Researcher: The target is a bacterial Rrf2 family transcriptional regulator: MKISSKGEYGLRALFDMTQHYDQSPRRSREIGEAQSVPEDYLNQLLITLRKAGLINSLRGPQGGHILARPPQQITLLEVIRELEGDVSPLAHSVEPTPVDKVLIDIWQQVEDETVKILSSVTLEDLLERYNHKQEQVMYYI

The starting minibinder is: MPERLRLEDLSPAEQRALLRELLRLLRRLERAEDAYYAAYAEGEGEPSPEVDREFDRAEAAFVAYFEHGVEVTPEDLEAFKQQ

Co-folded model of the target and the binder:
Amino acid sequence: MKISSKGEYGLRALFDMTQHYDQSPRRSREIGEAQSVPEDYLNQLLITLRKAGLINSLRGPQGGHILARPPQQITLLEVIRELEGDVSPLAHSVEPTPVDKVLIDIWQQVEDETVKILSSVTLEDLLERYNHKQEQVMYYI
Amino acid sequence: MPERLRLEDLSPAEQRALLRELLRLLRRLERAEDAYYAAYAEGEGEPSPEVDREFDRAEAAFVAYFEHGVEVTPEDLEAFKQQ
């Protein structure tokens, strides 16, 4: 599995909305500035996230983008599948030799562990890990 | 066929036309959104019906383009903007 710019920027956008979930919806420019995501690309990405059911968009004086569900209910697996599609390392167009068949079993194990890891981390867990790391940095200064 | 094509699979003329239209729609959306939220920050208290409608129209046009267009990477978009 390889994380593209789409995956990286999508996770940054969702992280920003996680940080503000109980506060206010986030406008495109606010997300782009806070998370260093190019705003022009971010506007395309927000359409993808909305179609995937990961965010809602609201109007009015408190308008912006917000997670469609509580961050405790959104796993990194769901996010990565929507942004990257497949977590599998398998190549599917090659006729397998005997060694390729052995390698397929290994790639399946890699995929299974990837799924296990990504399904165990929610956006809320990501925020908690981020906050813990920031506290460690401040503590050791 | 928009979702399965990459930008580099198009002719140079097609690439330029697609990216030009994308940027036009993005600038329209940016201006409309800025006007919408600026109205709340001013003494008026809310956007005029015209400002509100333009934000709706700009967003709808952008969404329609995105649904039928080629997905553009951030690198491709930034490279075109510098031409």

Modeller: Every structure and binding outcome here is computed, not measured.

Researcher: The first candidate is E30D+Y40L. In the binder's first helix, Glu30 pairs with target Arg29 but lies near acidic Glu39 and Asp40, while Tyr40 rests on the target's Gly60–Pro61 loop.

Modeller: It is a much poorer predicted binder than the start, which remains our reference. Both new residues keep the salt bridge or packing, though binder Glu67 loses target Lys51. Leucine may cover the loop less well than a flat ring, but the contacts hardly explain such a drop.

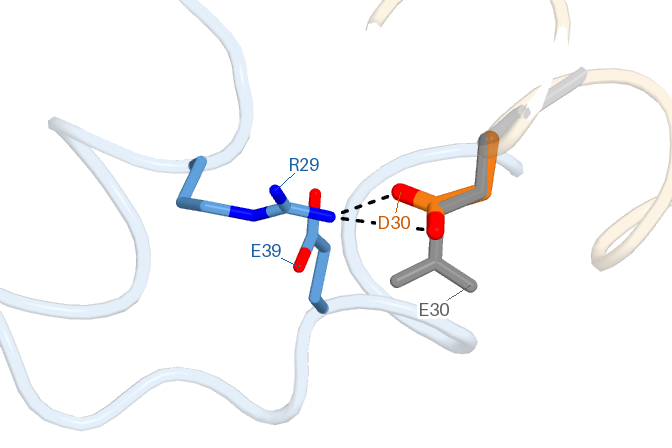
E30D beside target Arg29 and Glu39, with old side chains gray, new ones orange and target residues blue. Throughout, dashed lines are the polar contacts of just the one model drawn; the text follows the consensus of the predictions, so the two can differ.

Researcher: What about D56A+K81R? Asp56, in the second helix, forms a salt bridge with target Arg59, as does Lys81, in the third, with target Asp40.

Modeller: That gives a poorer predicted binder. Arg81 keeps its pairing, but Ala56 only grazes the target, and binder Glu30 loses target Arg29. The missing charge pairs probably matter.

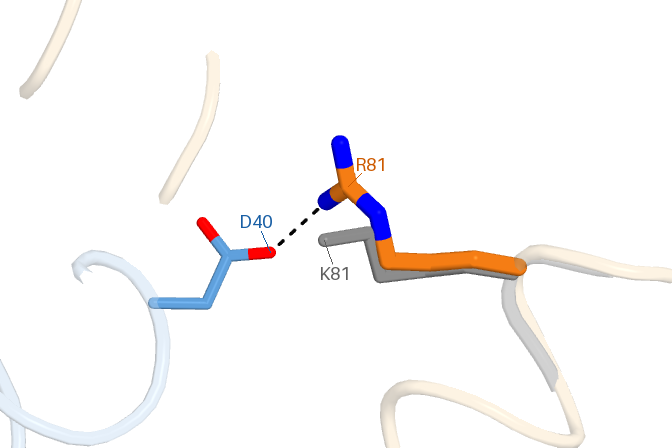
K81R with target Asp40.

Researcher: Next is Y40T+F55K+F62Q+E67V. Tyr40 covers the target's Gly60–Pro61 loop. Along the second helix, Phe55 lies against target Arg59, Phe62 against Asn43, Gln44 and Ile47, and Glu67 pairs with Lys51.

Modeller: The candidate is a far poorer predicted binder, with no reliable placement on the target. Removing three aromatic rings and an acid may strip away too much, though no single substitution can be blamed.

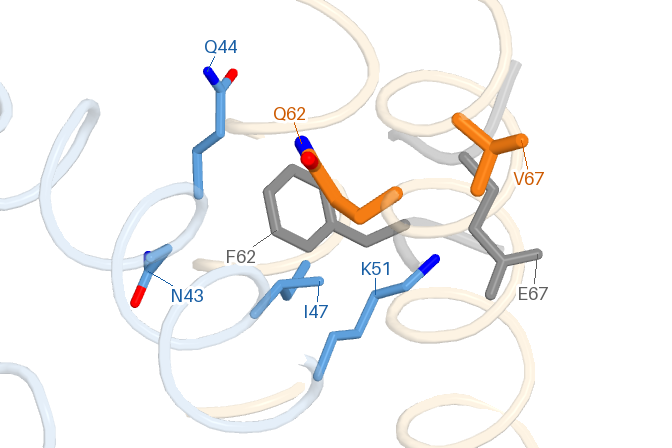
F62Q and E67V with target Asn43, Gln44, Ile47 and Lys51.

Researcher: And E59R+F62L+V72K+P74V? Binder Glu59 bridges target Arg50 and Arg59, and Phe62 covers the target helix around Ile47. Val72, in a loop, brushes target Tyr41 and Gln44; Pro74, in the third helix, nestles against target Ser5, Tyr9 and Tyr41.

Modeller: A much poorer predicted binder results, and its position is uncertain. An arginine facing target arginines is one plausible cause, and reduced packing another.

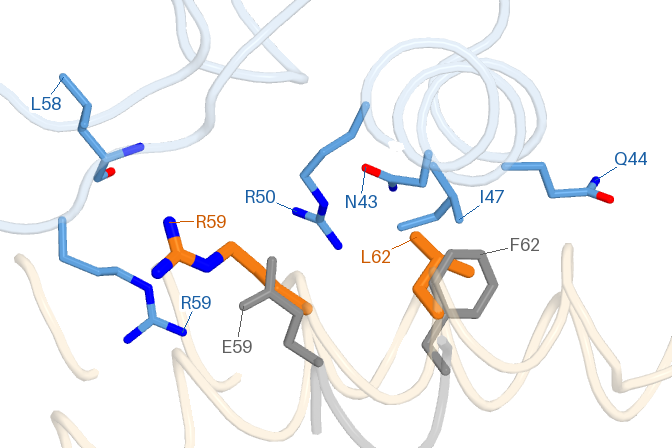
E59R and F62L, overlaid on the earlier design's pose, with target Asn43, Gln44, Ile47, Arg50, Leu58 and Arg59.

Researcher: F55E+E59D changes two residues that contact target Arg59, with Glu59 also reaching Arg50.

Modeller: This is a far poorer predicted binder, without a trustworthy pose. Negative charge alone seems insufficient here: the ring's surface or glutamate's reach may be needed.

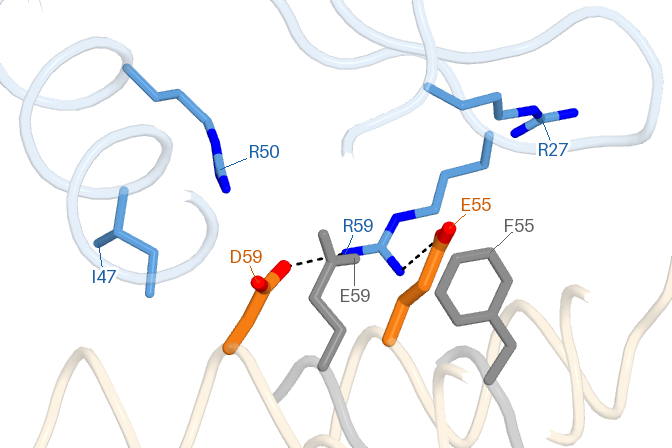
E59D and F55E with target Arg27, Ile47, Arg50 and Arg59.

Researcher: How does F55N+E78D fare? Phe55 leans on target Arg59, and Glu78, in the third helix, skims target Pro38.

Modeller: It comes out a poorer predicted binder. Asn55 hydrogen-bonds to target Arg59, but binder Glu59 loses that partner and Asp78 has no lasting contact. Despite small gains elsewhere, a hydrogen bond seems a weak replacement for a ring against arginine.

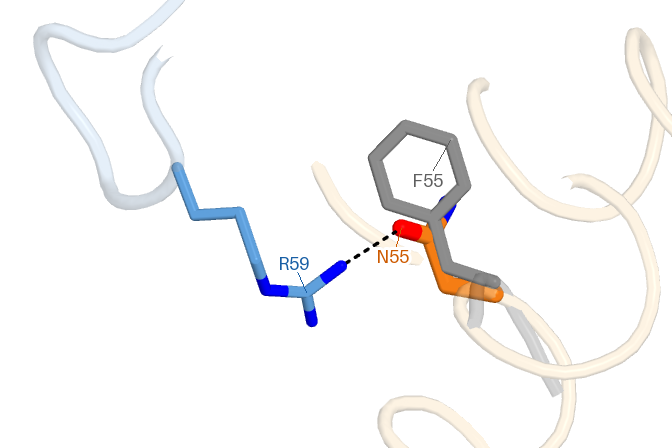
F55N with target Arg59.

Researcher: Consider D52R+F66Y, both in the second helix. Asp52 pairs with target Arg59, and Phe66 sits on target Gln44 and Ile47.

Modeller: The pair makes a poorer predicted binder. Tyr66 keeps the packing and adds a hydrogen bond to target Thr48, while Arg52 finds no steady partner. The charge reversal may outweigh that bond and other new contacts.

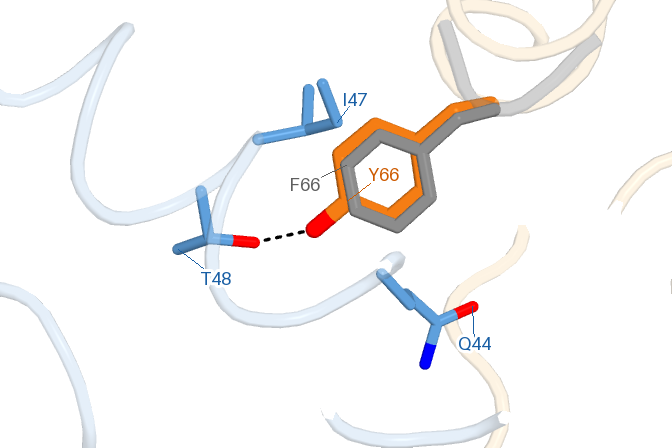
F66Y with target Gln44, Ile47 and Thr48.

Researcher: Then E59R+L77I. Binder Glu59 holds target Arg50 and Arg59; Leu77, in the third helix, touches target Asp40.

Modeller: It is a poorer predicted binder. Ile77 also reaches target Tyr41, but the new arginine sits near target Arg59, probably trading attraction for repulsion. Binder Glu30 also loses its salt bridge.

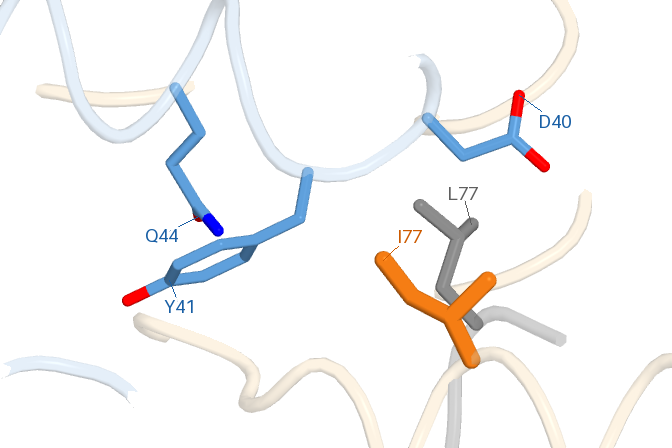
L77I with target Asp40, Tyr41 and Gln44.

Researcher: E59A+P74G removes the acid facing those target arginines and the proline against target Ser5, Tyr9 and Tyr41.

Modeller: The result is a poorer predicted binder. Ala59 makes no steady contact and Gly74 scarcely meets target Tyr41. Either loss could account for it, and glycine may also loosen the helix.

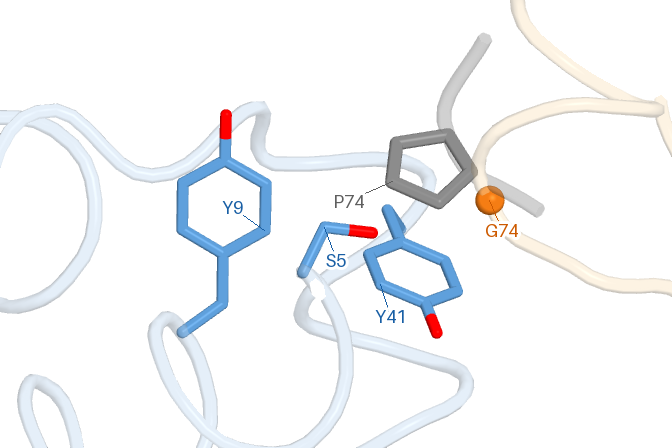
P74G with target Ser5, Tyr9 and Tyr41.

Researcher: What of R27A+P74K? Binder Arg27, in the first helix, pairs with target Asp40, and Pro74 occupies the patch by target Tyr9.

Modeller: This too is a poorer predicted binder. Ala27 loses the salt bridge, and Lys74 lies along target Tyr9, Pro38 and Tyr41, leaving Ser5. A flexible lysine may fit less snugly than proline, though the effects aren't separable.

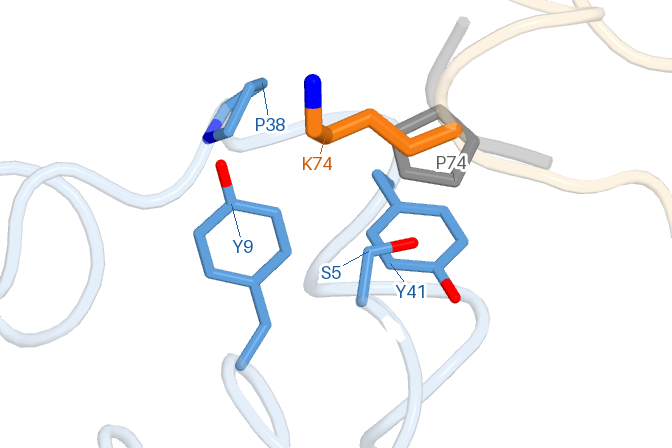
P74K with target Ser5, Tyr9, Pro38 and Tyr41.

Researcher: D52P+F55Q alters a salt bridge and a packing contact, both with target Arg59.

Modeller: That candidate is a much poorer predicted binder. Pro52 has no stable contact, Gln55 barely reaches the arginine, and binder Tyr36 slips off it. Target Arg59 seems to need enclosing, and proline may disturb the helix.

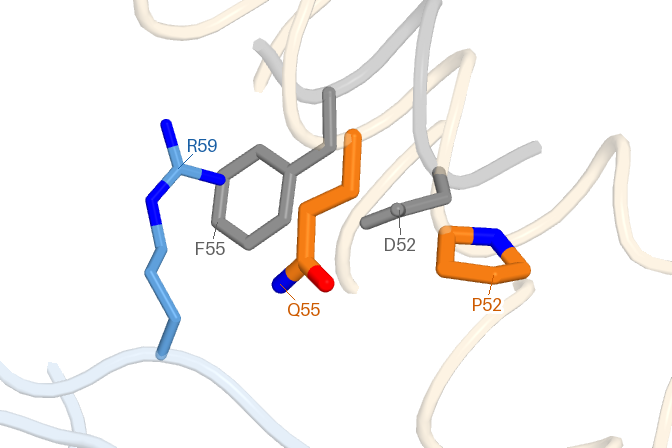
F55Q and D52P with target Arg59.

Researcher: Now L22I+L23G+F66Y+E71R. In the first helix, Leu22 grazes target Gln44 and Leu23 target Asp40. Phe66 covers target Gln44 and Ile47, and Glu71, in the loop, pairs with target Lys6.

Modeller: It is a far poorer predicted binder, with no dependable pose. Glycine might weaken the helix, and Arg71 might repel target Lys6.

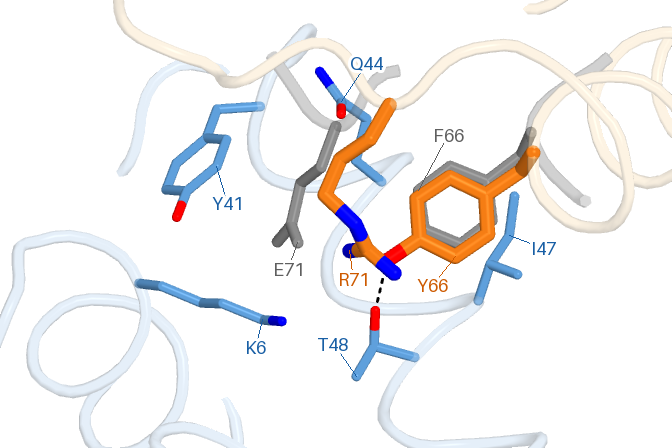
F66Y and E71R with target Lys6, Tyr41, Gln44, Ile47 and Thr48.

Researcher: What happens with L26F+E30Q+A41Y+F66Y? Leu26, in the first helix, touches target Asp40 and Asn43. Glu30 pairs with target Arg29 amid acids, Ala41 has no steady contact, and Phe66 rests on target Gln44 and Ile47.

Modeller: This is a better predicted binder and becomes the reference. Phe26 extends its packing to target Glu39. Gln30 lies against target Arg29 and hydrogen-bonds to Glu39, plausibly relieving repulsion. Binder Tyr41 hydrogen-bonds to the target's Pro61 backbone, and Tyr66 to its Thr48. The gain comes despite lost salt bridges to target Asp40 and Arg50, and credit belongs to the set.

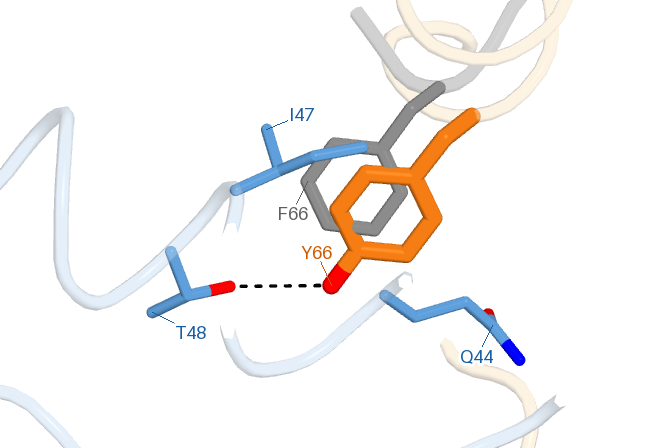
F66Y with target Gln44, Ile47 and Thr48.

Researcher: On that reference comes F55T+D56Y+F62M+P74W. Phe55 and Asp56 engage target Arg59, Phe62 spans target Asn43, Gln44 and Ile47, and Pro74 meets target Ser5, Tyr9 and Tyr41.

Modeller: These yield a much poorer predicted binder. Thr55 and Tyr56 hydrogen-bond to target Arg59, but its salt bridges to binder residues 56 and 59 vanish. Met62 retains only target Ile47, and Trp74 exchanges target Ser5 for Pro38. Lost charge pairing and narrower packing are likely costs.

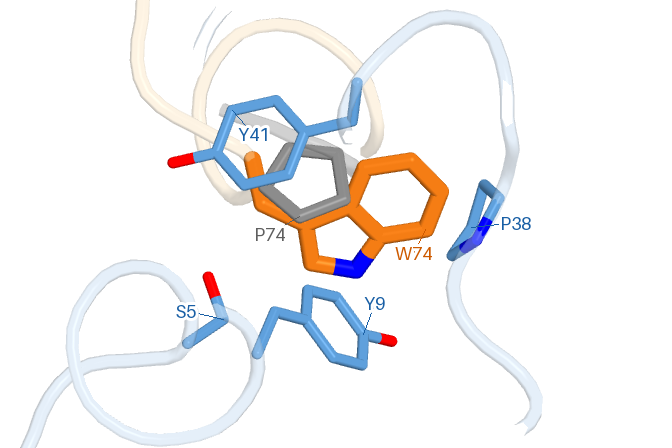
P74W with target Ser5, Tyr9, Pro38 and Tyr41.

Researcher: E67D+E71D shortens the acids paired with target Lys51 and Lys6, respectively.

Modeller: It is about as good a predicted binder, and the reference stays. Asp67 keeps its salt bridge while Asp71 loses contact, suggesting that the link to target Lys6 contributes little.

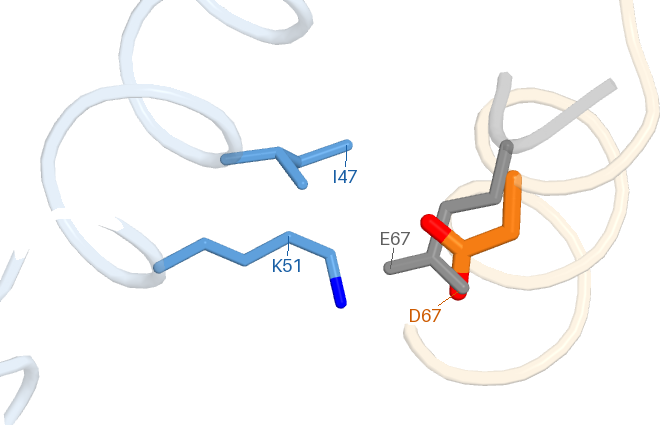
E67D with target Ile47 and Lys51.

Researcher: And E33P+F62L+Y66Q+E67V? Glu33, in the first helix, lies near like-charged target Glu39. Phe62 and Tyr66 cover target Gln44 and Ile47, and Glu67 pairs with target Lys51.

Modeller: That is a far poorer predicted binder, which cannot be placed with confidence. Proline could distort the helix, and losing both rings probably undermines the packing.

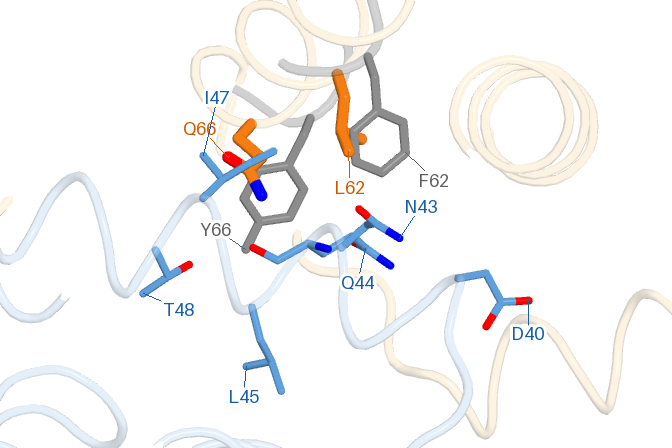
F62L and Y66Q, overlaid on the earlier design's pose, with target Asp40, Asn43, Gln44, Leu45, Ile47 and Thr48.

Researcher: What about L22H+E78M? Leu22 only brushes target Gln44, and Glu78 now sits near like-charged target Asp40.

Modeller: The candidate is a better predicted binder and takes over as the reference. His22 packs against target Gln44 and hydrogen-bonds to the Asp40 backbone. Met78 has no steady contact but may remove repulsion. Binder Glu59 regains target Arg50, and Val72's backbone hydrogen-bonds to target Gln44. Either substitution could be responsible.

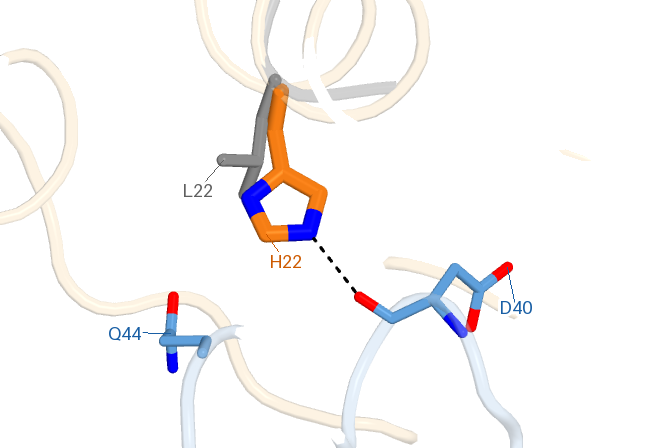
L22H with target Asp40 and Gln44.

Researcher: Which design is best overall?

Modeller: That last one, carrying L22H+L26F+E30Q+A41Y+F66Y+E78M. It is a far better predicted binder than the start, with a confidently modelled interface: MPERLRLEDLSPAEQRALLREHLRLFRRLQRAEDAYYAAYYEGEGEPSPEVDREFDRAEAAFVAYYEHGVEVTPEDLMAFKQQ

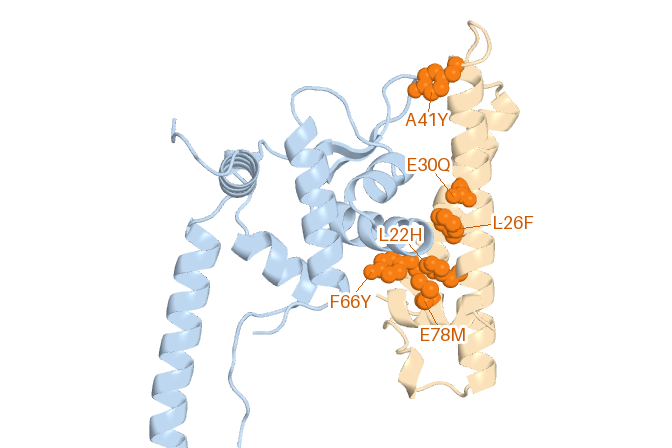
The final complex, target pale blue and binder pale orange, with side chains that differ from the start as orange spheres.

Researcher: What does this target want from a binder?

Modeller: Substitutions always came in groups, so individual preferences are inferences. Around target Arg59 and Arg50, the predictions favor binder Phe55 beside acids, especially Asp56 and Glu59. They favor aromatic rings at binder 62 and 66 over target Gln44 and Ile47, Tyr36 and Tyr40 on the target's Gly60 loop, and compact Pro74 against its Tyr9 and Tyr41. Either acid at binder 67 serves target Lys51.

Near target Glu39 and Asp40, they favor uncharged packing and hydrogen bonding from binder His22, Phe26 and Gln30, with no acid at 78. They disfavor positive charges facing the target's arginines, smaller or polar replacements for the interface rings, and probably new glycines or prolines within helices.